# Side-chain swaps in an antibody against ferrous iron transport protein A

The target was ferrous iron transport protein A from Clostridiaceae.

Target sequence: MMPLSFVNSGEVVEIIKIVGNENFVKRLMEMGFNTGSQVKMVKNSDGNLIVGLGEGRIVLGRAMAGKVMVSN

Starting antibody Fv, with heavy (HC) and light (LC) chains each numbered sequentially: VH: EVQLLESGGGLVQPGGSLRLSCAASGFTLNDYAMAWVRQAPGKGLEWVSLLMGESDDAYYADSVKGRFTISRDNSKNTLFLQMNRLRVEDTAVYFCVRNKSRTSLALGLWGRGTLVTVSS VL: DIQMTQSPSTLSASVGDRVTMTCRASQTLKKRLAWYQQKPGKAPKLLIYQASSLESGIPSRFSGSGSGTEFTLTISSLQPDDVATYYCQQLSVTSTFGLGTKVEIK

Computed backbone of the complex, before any changes:
Amino acid sequence: MMPLSFVNSGEVVEIIKIVGNENFVKRLMEMGFNTGSQVKMVKNSDGNLIVGLGEGRIVLGRAMAGKVMVSN
Amino acid sequence: EVQLLESGGGLVQPGGSLRLSCAASGFTLNDYAMAWVRQAPGKGLEWVSLLMGESDDAYYADSVKGRFTISRDNSKNTLFLQMNRLRVEDTAVYFCVRNKSRTSLALGLWGRGTLVTVSS
Amino acid sequence: DIQMTQSPSTLSASVGDRVTMTCRASQTLKKRLAWYQQKPGKAPKLLIYQASSLESGIPSRFSGSGSGTEFTLTISSLQPDDVATYYCQQLSVTSTFGLGTKVEIK
């Protein structure tokens, strides 16, 4: 298990869980970060991350991405 | 220029406590994931703990959960490992380590280590 | 927990030999594996990250390969300076190291 923030560009990973308080977890789940969902890392560099989720892309802060836990 | 310097090791009796410090220079601790790795005399490397940059999420090896606490003081650019209820098997050189980059958990920058001896 | 199995535990070879050591994981790592070199009395040094990427400043005689569950570190021409113990590491929030491969010169 690892944070989404350390997934390399081009990788596809599966969400295991979100770490945080109830409101934070609910907001991320509403954006599509649900357990079992696949996420593609589109861009992971020194700034914000861009991830593919379903048919869309989401810009995600590194601190927030650090709370999205994914499978190896 | 970019360095990690551990301190606070020494001799302690079983059941005792010790706090390790790791002073960072040449970079901002909060920007990186930081780790403690230990090595018992004549043994291999053992991962101990990880503290995420920015988010303060901390992770521990099962062997130290509930006894060790990783933390940082950003104003002093210093990482800590509070070790409580020490056991003889905690005897090791403890390395402070920074990840290679903000996007990789590979352990790129190592301190020299500090020796902790737990003995009666 | 992901178990890491390194082999051989000790490897003895002559200067100039091509040497190879392996690391196997109990679960797929994809490419989330690093290799380290440690000489006696010194801190470990990162050699390879992401299974095959050579760290800056590391001689090109070192190379890594593999993905999934089986990974290999190769030294194309063993030098006296390469006498060390080599560790693999799976990269996660609860990381683990292999037990090491000690490389010696005959």

Every structure and binding effect described here was predicted by computer, not measured.

## HC G53S, R102K and L105F

The first variant carried three swaps. In CDR-H3, HC R102 lay against the target's R62, making a backbone hydrogen bond, and HC L105 rested on the target's F6. HC G53, in CDR-H2, had no lasting contact.

The modelled interaction got weaker, so the starting design remained the template. HC F105 added target P3, but HC K102 lost the hydrogen bond. That loss may have mattered, though no swap could be singled out.

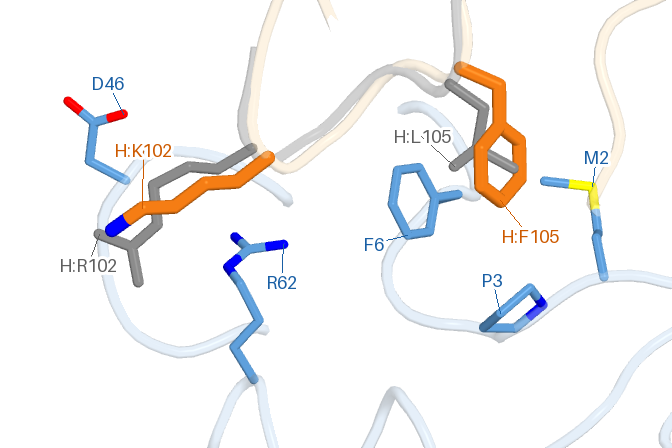
HC R102K and L105F near target P3, F6 and R62, with old side chains gray, new ones orange and target residues blue. Here and below, any dashes link polar atoms that lie close in one sampled model; the text counts only contacts that most of the models share.

## LC T28N

Over in CDR-L1, LC T28 only grazed target N72. With asparagine there, the modelled interaction was about the same, and the swap was dropped. The new residue also grazed N72, suggesting a peripheral position.

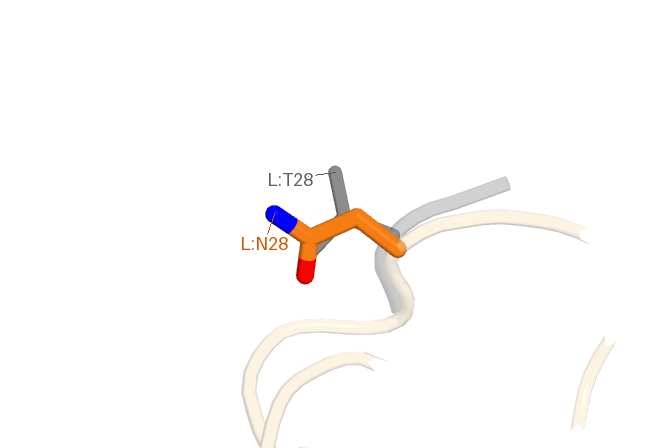
LC T28N, with no target residue close enough to draw.

## HC Y59F and L105F

HC Y59, in CDR-H2, brushed target M69, while HC L105 sat on target F6. Two phenylalanines here weakened the modelled interaction.

HC F59 made no lasting contact, and HC F105 again reached target P3, while HC R102 lost its hydrogen bond. Both variants with HC F105 lost that bond, so the ring may have displaced the loop.

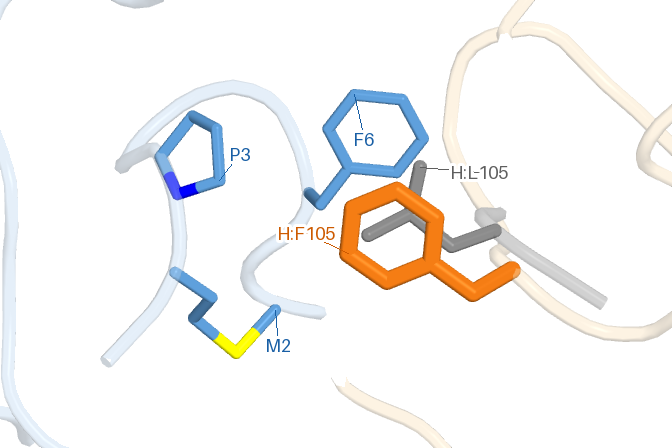
HC L105F beside target M2, P3 and F6.

## LC R32Y and T94N

LC R32, in CDR-L1, touched target M2 and formed a salt bridge with E11. LC T94, in CDR-L3, had no stable partner.

The modelled interaction got stronger, and this variant became the template. LC Y32 gave up the bridge, contacted target M2 and N72, and hydrogen-bonded to the backbone of N8. LC N94 stayed unengaged. Tyrosine's combination of ring and hydroxyl offered a plausible explanation, but it was never tested alone.

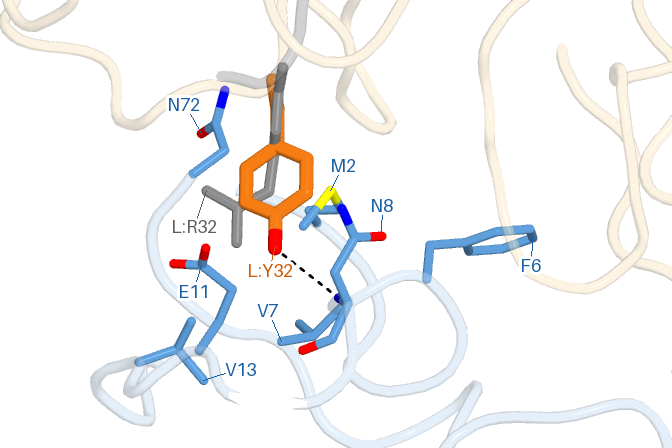
LC R32Y among target M2, N8, E11 and N72.

## HC T103P

HC T103, in CDR-H3, leaned on the target's loop residues N44 and S45. Proline made the modelled interaction much weaker.

It settled on target F6 and N8 instead, and neighbouring HC R102 lost its hydrogen bond. Proline restricts the backbone, and it probably reshaped this loop.

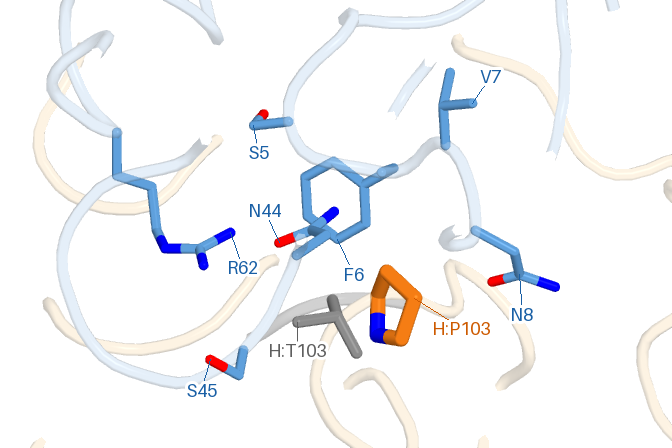
HC T103P with target F6, N8, N44 and S45.

## HC R102K

HC R102 bonded to target R62 despite their neighbouring positive charges. Lysine alone left the modelled interaction essentially unchanged and was not adopted.

The close charge pairing disappeared, while the packing and backbone bond survived. Apparently neither required arginine.

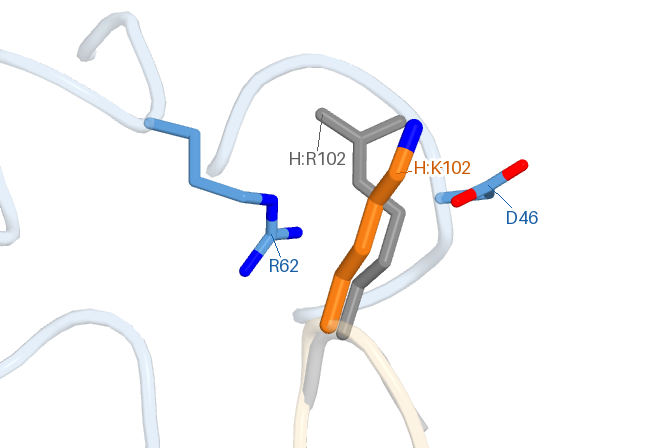
HC R102K beside target D46 and R62.

## HC K100Q

HC K100, also in CDR-H3, had no persistent contact with the target. Glutamine strengthened the modelled interaction and joined the template. It found no partner either, so the contacts did not explain the gain.

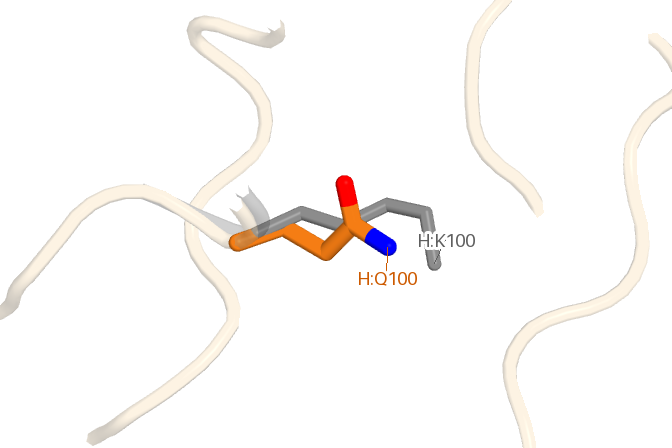
HC K100Q, with no target residue within drawing range.

## HC M52P and Y59F, LC Y32K

HC M52, in CDR-H2, covered target P3 and F6, and HC Y59 skimmed target V19 and M69. LC Y32 engaged target M2 and the N8 backbone.

The modelled interaction became far weaker. HC F59 met target M69 and LC K32 bridged to target E11, but the bond to N8 vanished and HC P52 held nothing. Losing methionine's hydrophobic contacts was one likely cost.

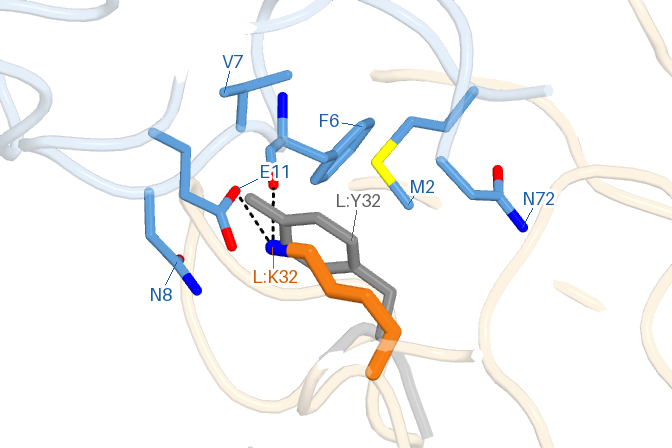
LC Y32K near target M2, F6, N8 and E11.

## HC G53P, LC L29I and K30R

HC G53 had no regular partner. In CDR-L1, LC L29 brushed target N72, while LC K30 touched target V13 and N72, bonding backbone to backbone with the latter.

Together the swaps gave a stronger modelled interaction, and all three entered the template. LC R30 formed a salt bridge with target E11, which LC K31 relinquished, and hydrogen-bonded to the target backbone at V12 and N72. Arginine's several hydrogen-bond donors probably suited this cluster of acceptors. The other two swaps added no contacts of their own, although HC M52 now reached target G66.

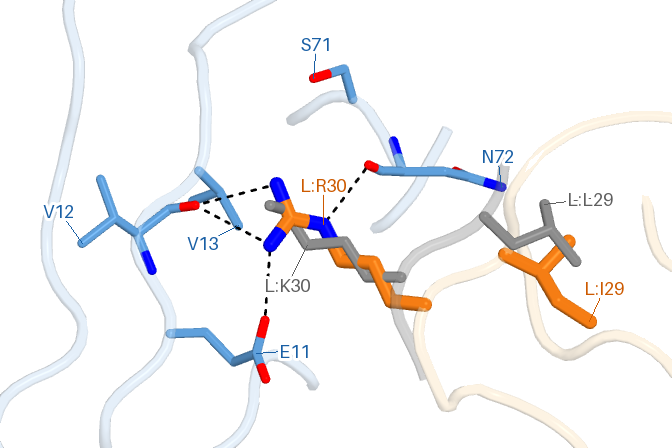
LC K30R and L29I with target E11, V12, V13 and N72.

## HC M52Y, LC R30L and S92F

HC M52 lay on target P3, F6 and G66, and LC R30 held its new polar network. LC S92, in CDR-L3, lightly touched target M1 and M2.

The modelled interaction weakened sharply. HC Y52 left target F6 and G66 for M1 and M69, LC L30 merely rested on target E11, and LC F92 met target M2 and N72. Elsewhere, the salt bridge from HC D57 to target K67 broke, as did the backbone bond from LC V93 to target M1. New packing seemingly could not replace so many polar links.

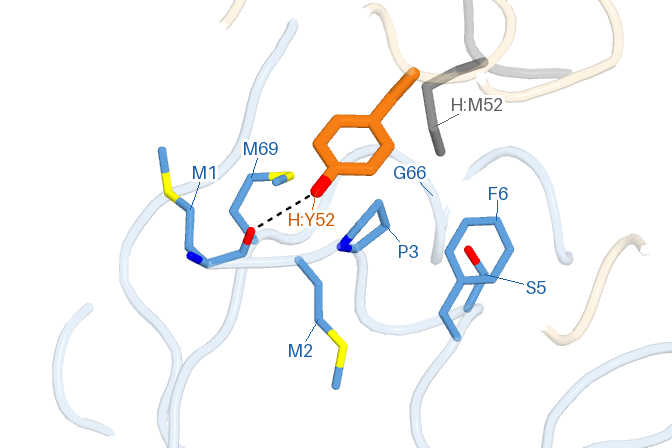
HC M52Y among target M1, P3, F6, G66 and M69.

## HC R102K, S104T and L105I

HC R102 held target R62, HC S104 grazed target F6, and HC L105 contacted target M2 and F6. The modelled interaction held steady, and the template stood. All three replacements kept those partners, as might be expected of conservative swaps.

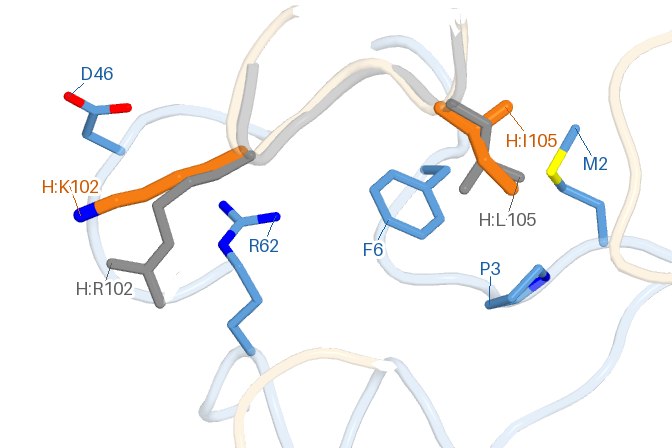
HC R102K and L105I near target M2, F6 and R62.

## HC D57F and T103P, LC Y32L

HC D57, in CDR-H2, paired with K67 on a target helix. HC T103 touched target N44 and S45, and LC Y32 touched target M2, V7 and N8.

The result was a much weaker modelled interaction. HC F57 lay against target V19 and K67 with no salt bridge, LC L32 lacked the bond to target N8, and HC P103 kept only target N44. Proline again coincided with HC R102 losing its hydrogen bond. Any of these losses could have contributed.

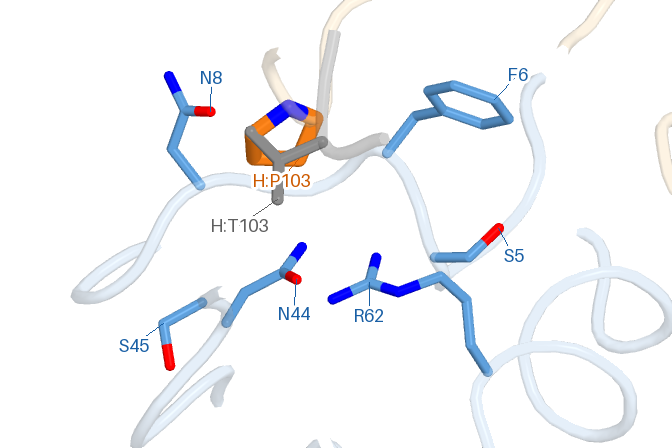
HC T103P beside target N44, S45 and R62.

## HC S55T

HC S55, in CDR-H2, just reached target K67. Threonine made no real difference to the modelled interaction and was left behind. It sat more snugly against K67, presumably through its extra methyl group, but more contact brought no evident benefit.

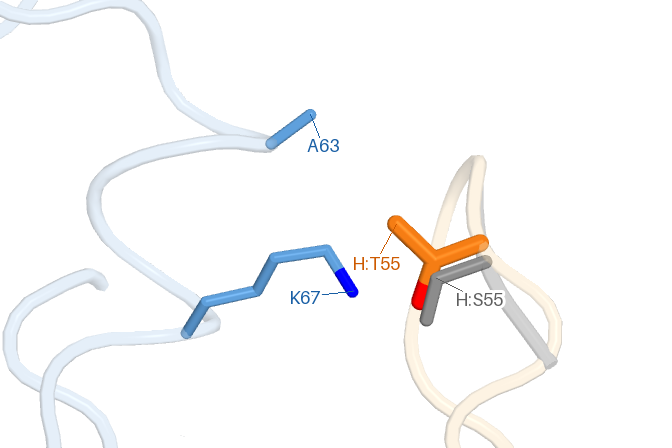
HC S55T with target A63 and K67.

## HC R102K on the updated template

HC R102 still lay against target R62 when this swap recurred. Once more the modelled interaction was about the same, and arginine stayed. Lysine preserved the packing and backbone bond, which seemed to be what counted.

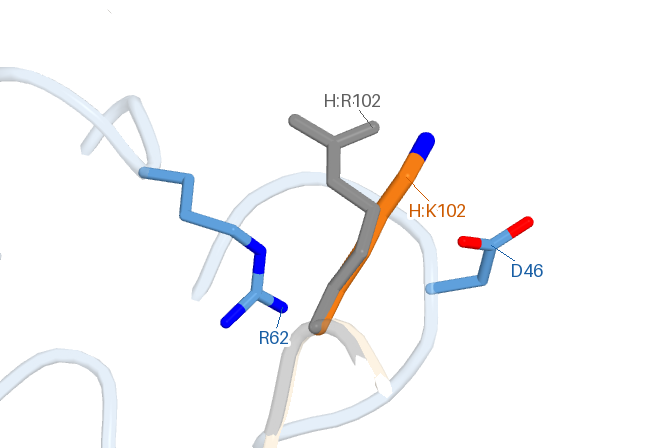
HC R102K near target D46 and R62.

## HC R102K and L105Q, LC I29V

HC R102 engaged target R62, HC L105 covered target M2 and F6, and LC I29 skimmed target N72. The modelled interaction got neither clearly stronger nor weaker, leaving the template in place.

HC K102 and LC V29 kept their partners, while HC Q105 retained only target F6. A flexible polar side chain could apparently stand in for leucine.

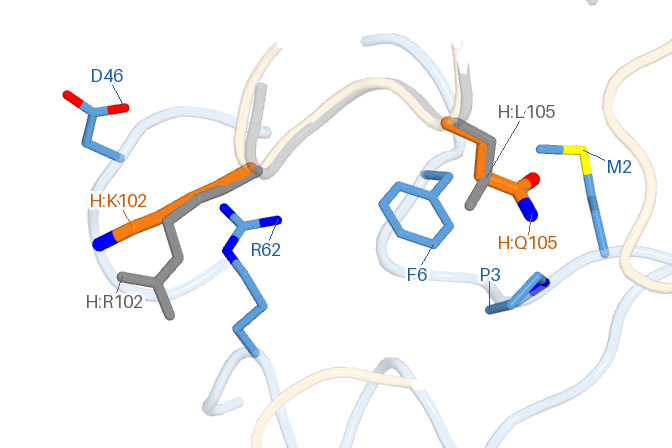
HC R102K and L105Q with target M2, F6 and R62.

## HC Y59K

HC Y59 made only glancing contact with target V19 and M69. With lysine, the modelled interaction got far weaker.

HC K59 found no stable partner, and HC D57 lost its bridge to target K67. The added positive charge may have repelled K67 or competed for the aspartate.

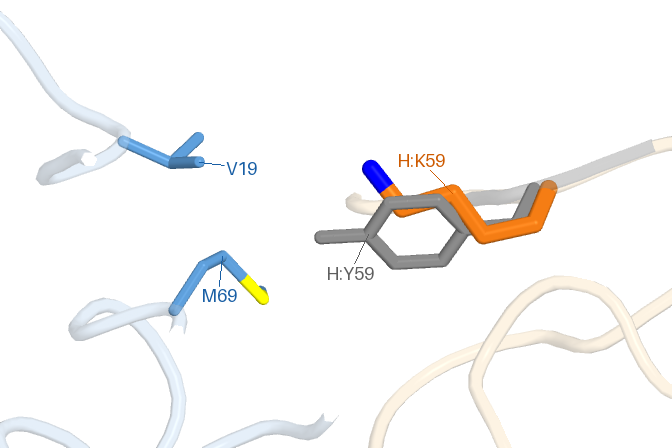
HC Y59K beside target V19 and M69.

## HC D57Y

This swap replaced HC D57, the salt-bridge partner of target K67. The modelled interaction weakened. Tyrosine touched target V19 and hydrogen-bonded to the G20 backbone, which apparently did not make up for the missing charge pair.

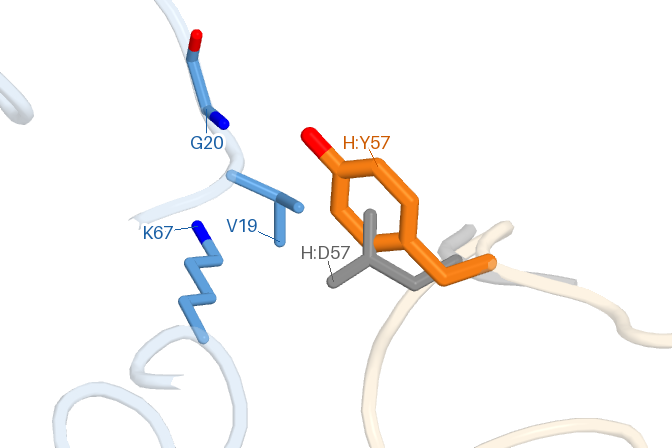
HC D57Y with target V19, G20 and K67.

## What the predictions favored

The best design carried HC G53P and K100Q with LC L29I, K30R, R32Y and T94N. Its modelled interaction was far stronger than the starting design's, and its interface was confidently predicted.

Final sequence: VH: EVQLLESGGGLVQPGGSLRLSCAASGFTLNDYAMAWVRQAPGKGLEWVSLLMPESDDAYYADSVKGRFTISRDNSKNTLFLQMNRLRVEDTAVYFCVRNQSRTSLALGLWGRGTLVTVSS VL: DIQMTQSPSTLSASVGDRVTMTCRASQTIRKYLAWYQQKPGKAPKLLIYQASSLESGIPSRFSGSGSGTEFTLTISSLQPDDVATYYCQQLSVNSTFGLGTKVEIK

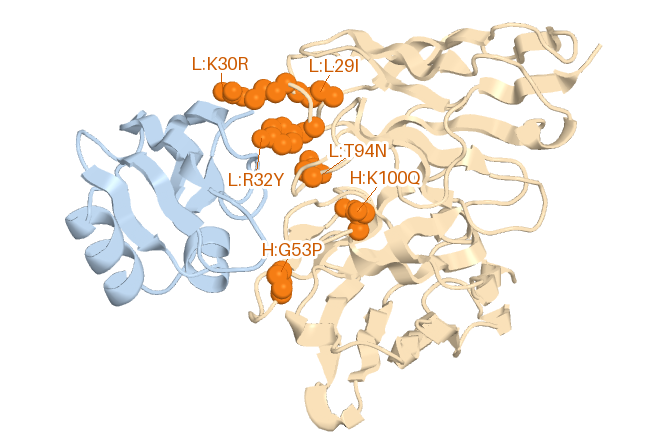
The whole final complex, with the target pale blue, the binder pale orange and side chains changed from the start as orange spheres.

On the light chain, the predictions favored arginine at LC 30 for target E11 and the nearby backbone, and tyrosine at LC 32 for target M2 and N8, though both arrived alongside other swaps. LC V93 supplied a backbone bond to target M1.

On the heavy chain, they favored flexible, hydrophobic methionine at HC 52 over target P3 and F6, an acidic side chain at HC 57 facing target K67, and glutamine over lysine at HC 100. Either arginine or lysine served at HC 102, provided the backbone bond to target R62 survived. HC 105 accommodated leucine, isoleucine or glutamine against target F6.

The predictions argued against proline at HC 103, lysine at HC 59 and an aromatic ring in place of HC D57. Less certainly, because those swaps came in groups, they also disfavored phenylalanine at HC 105 and proline or tyrosine at HC 52.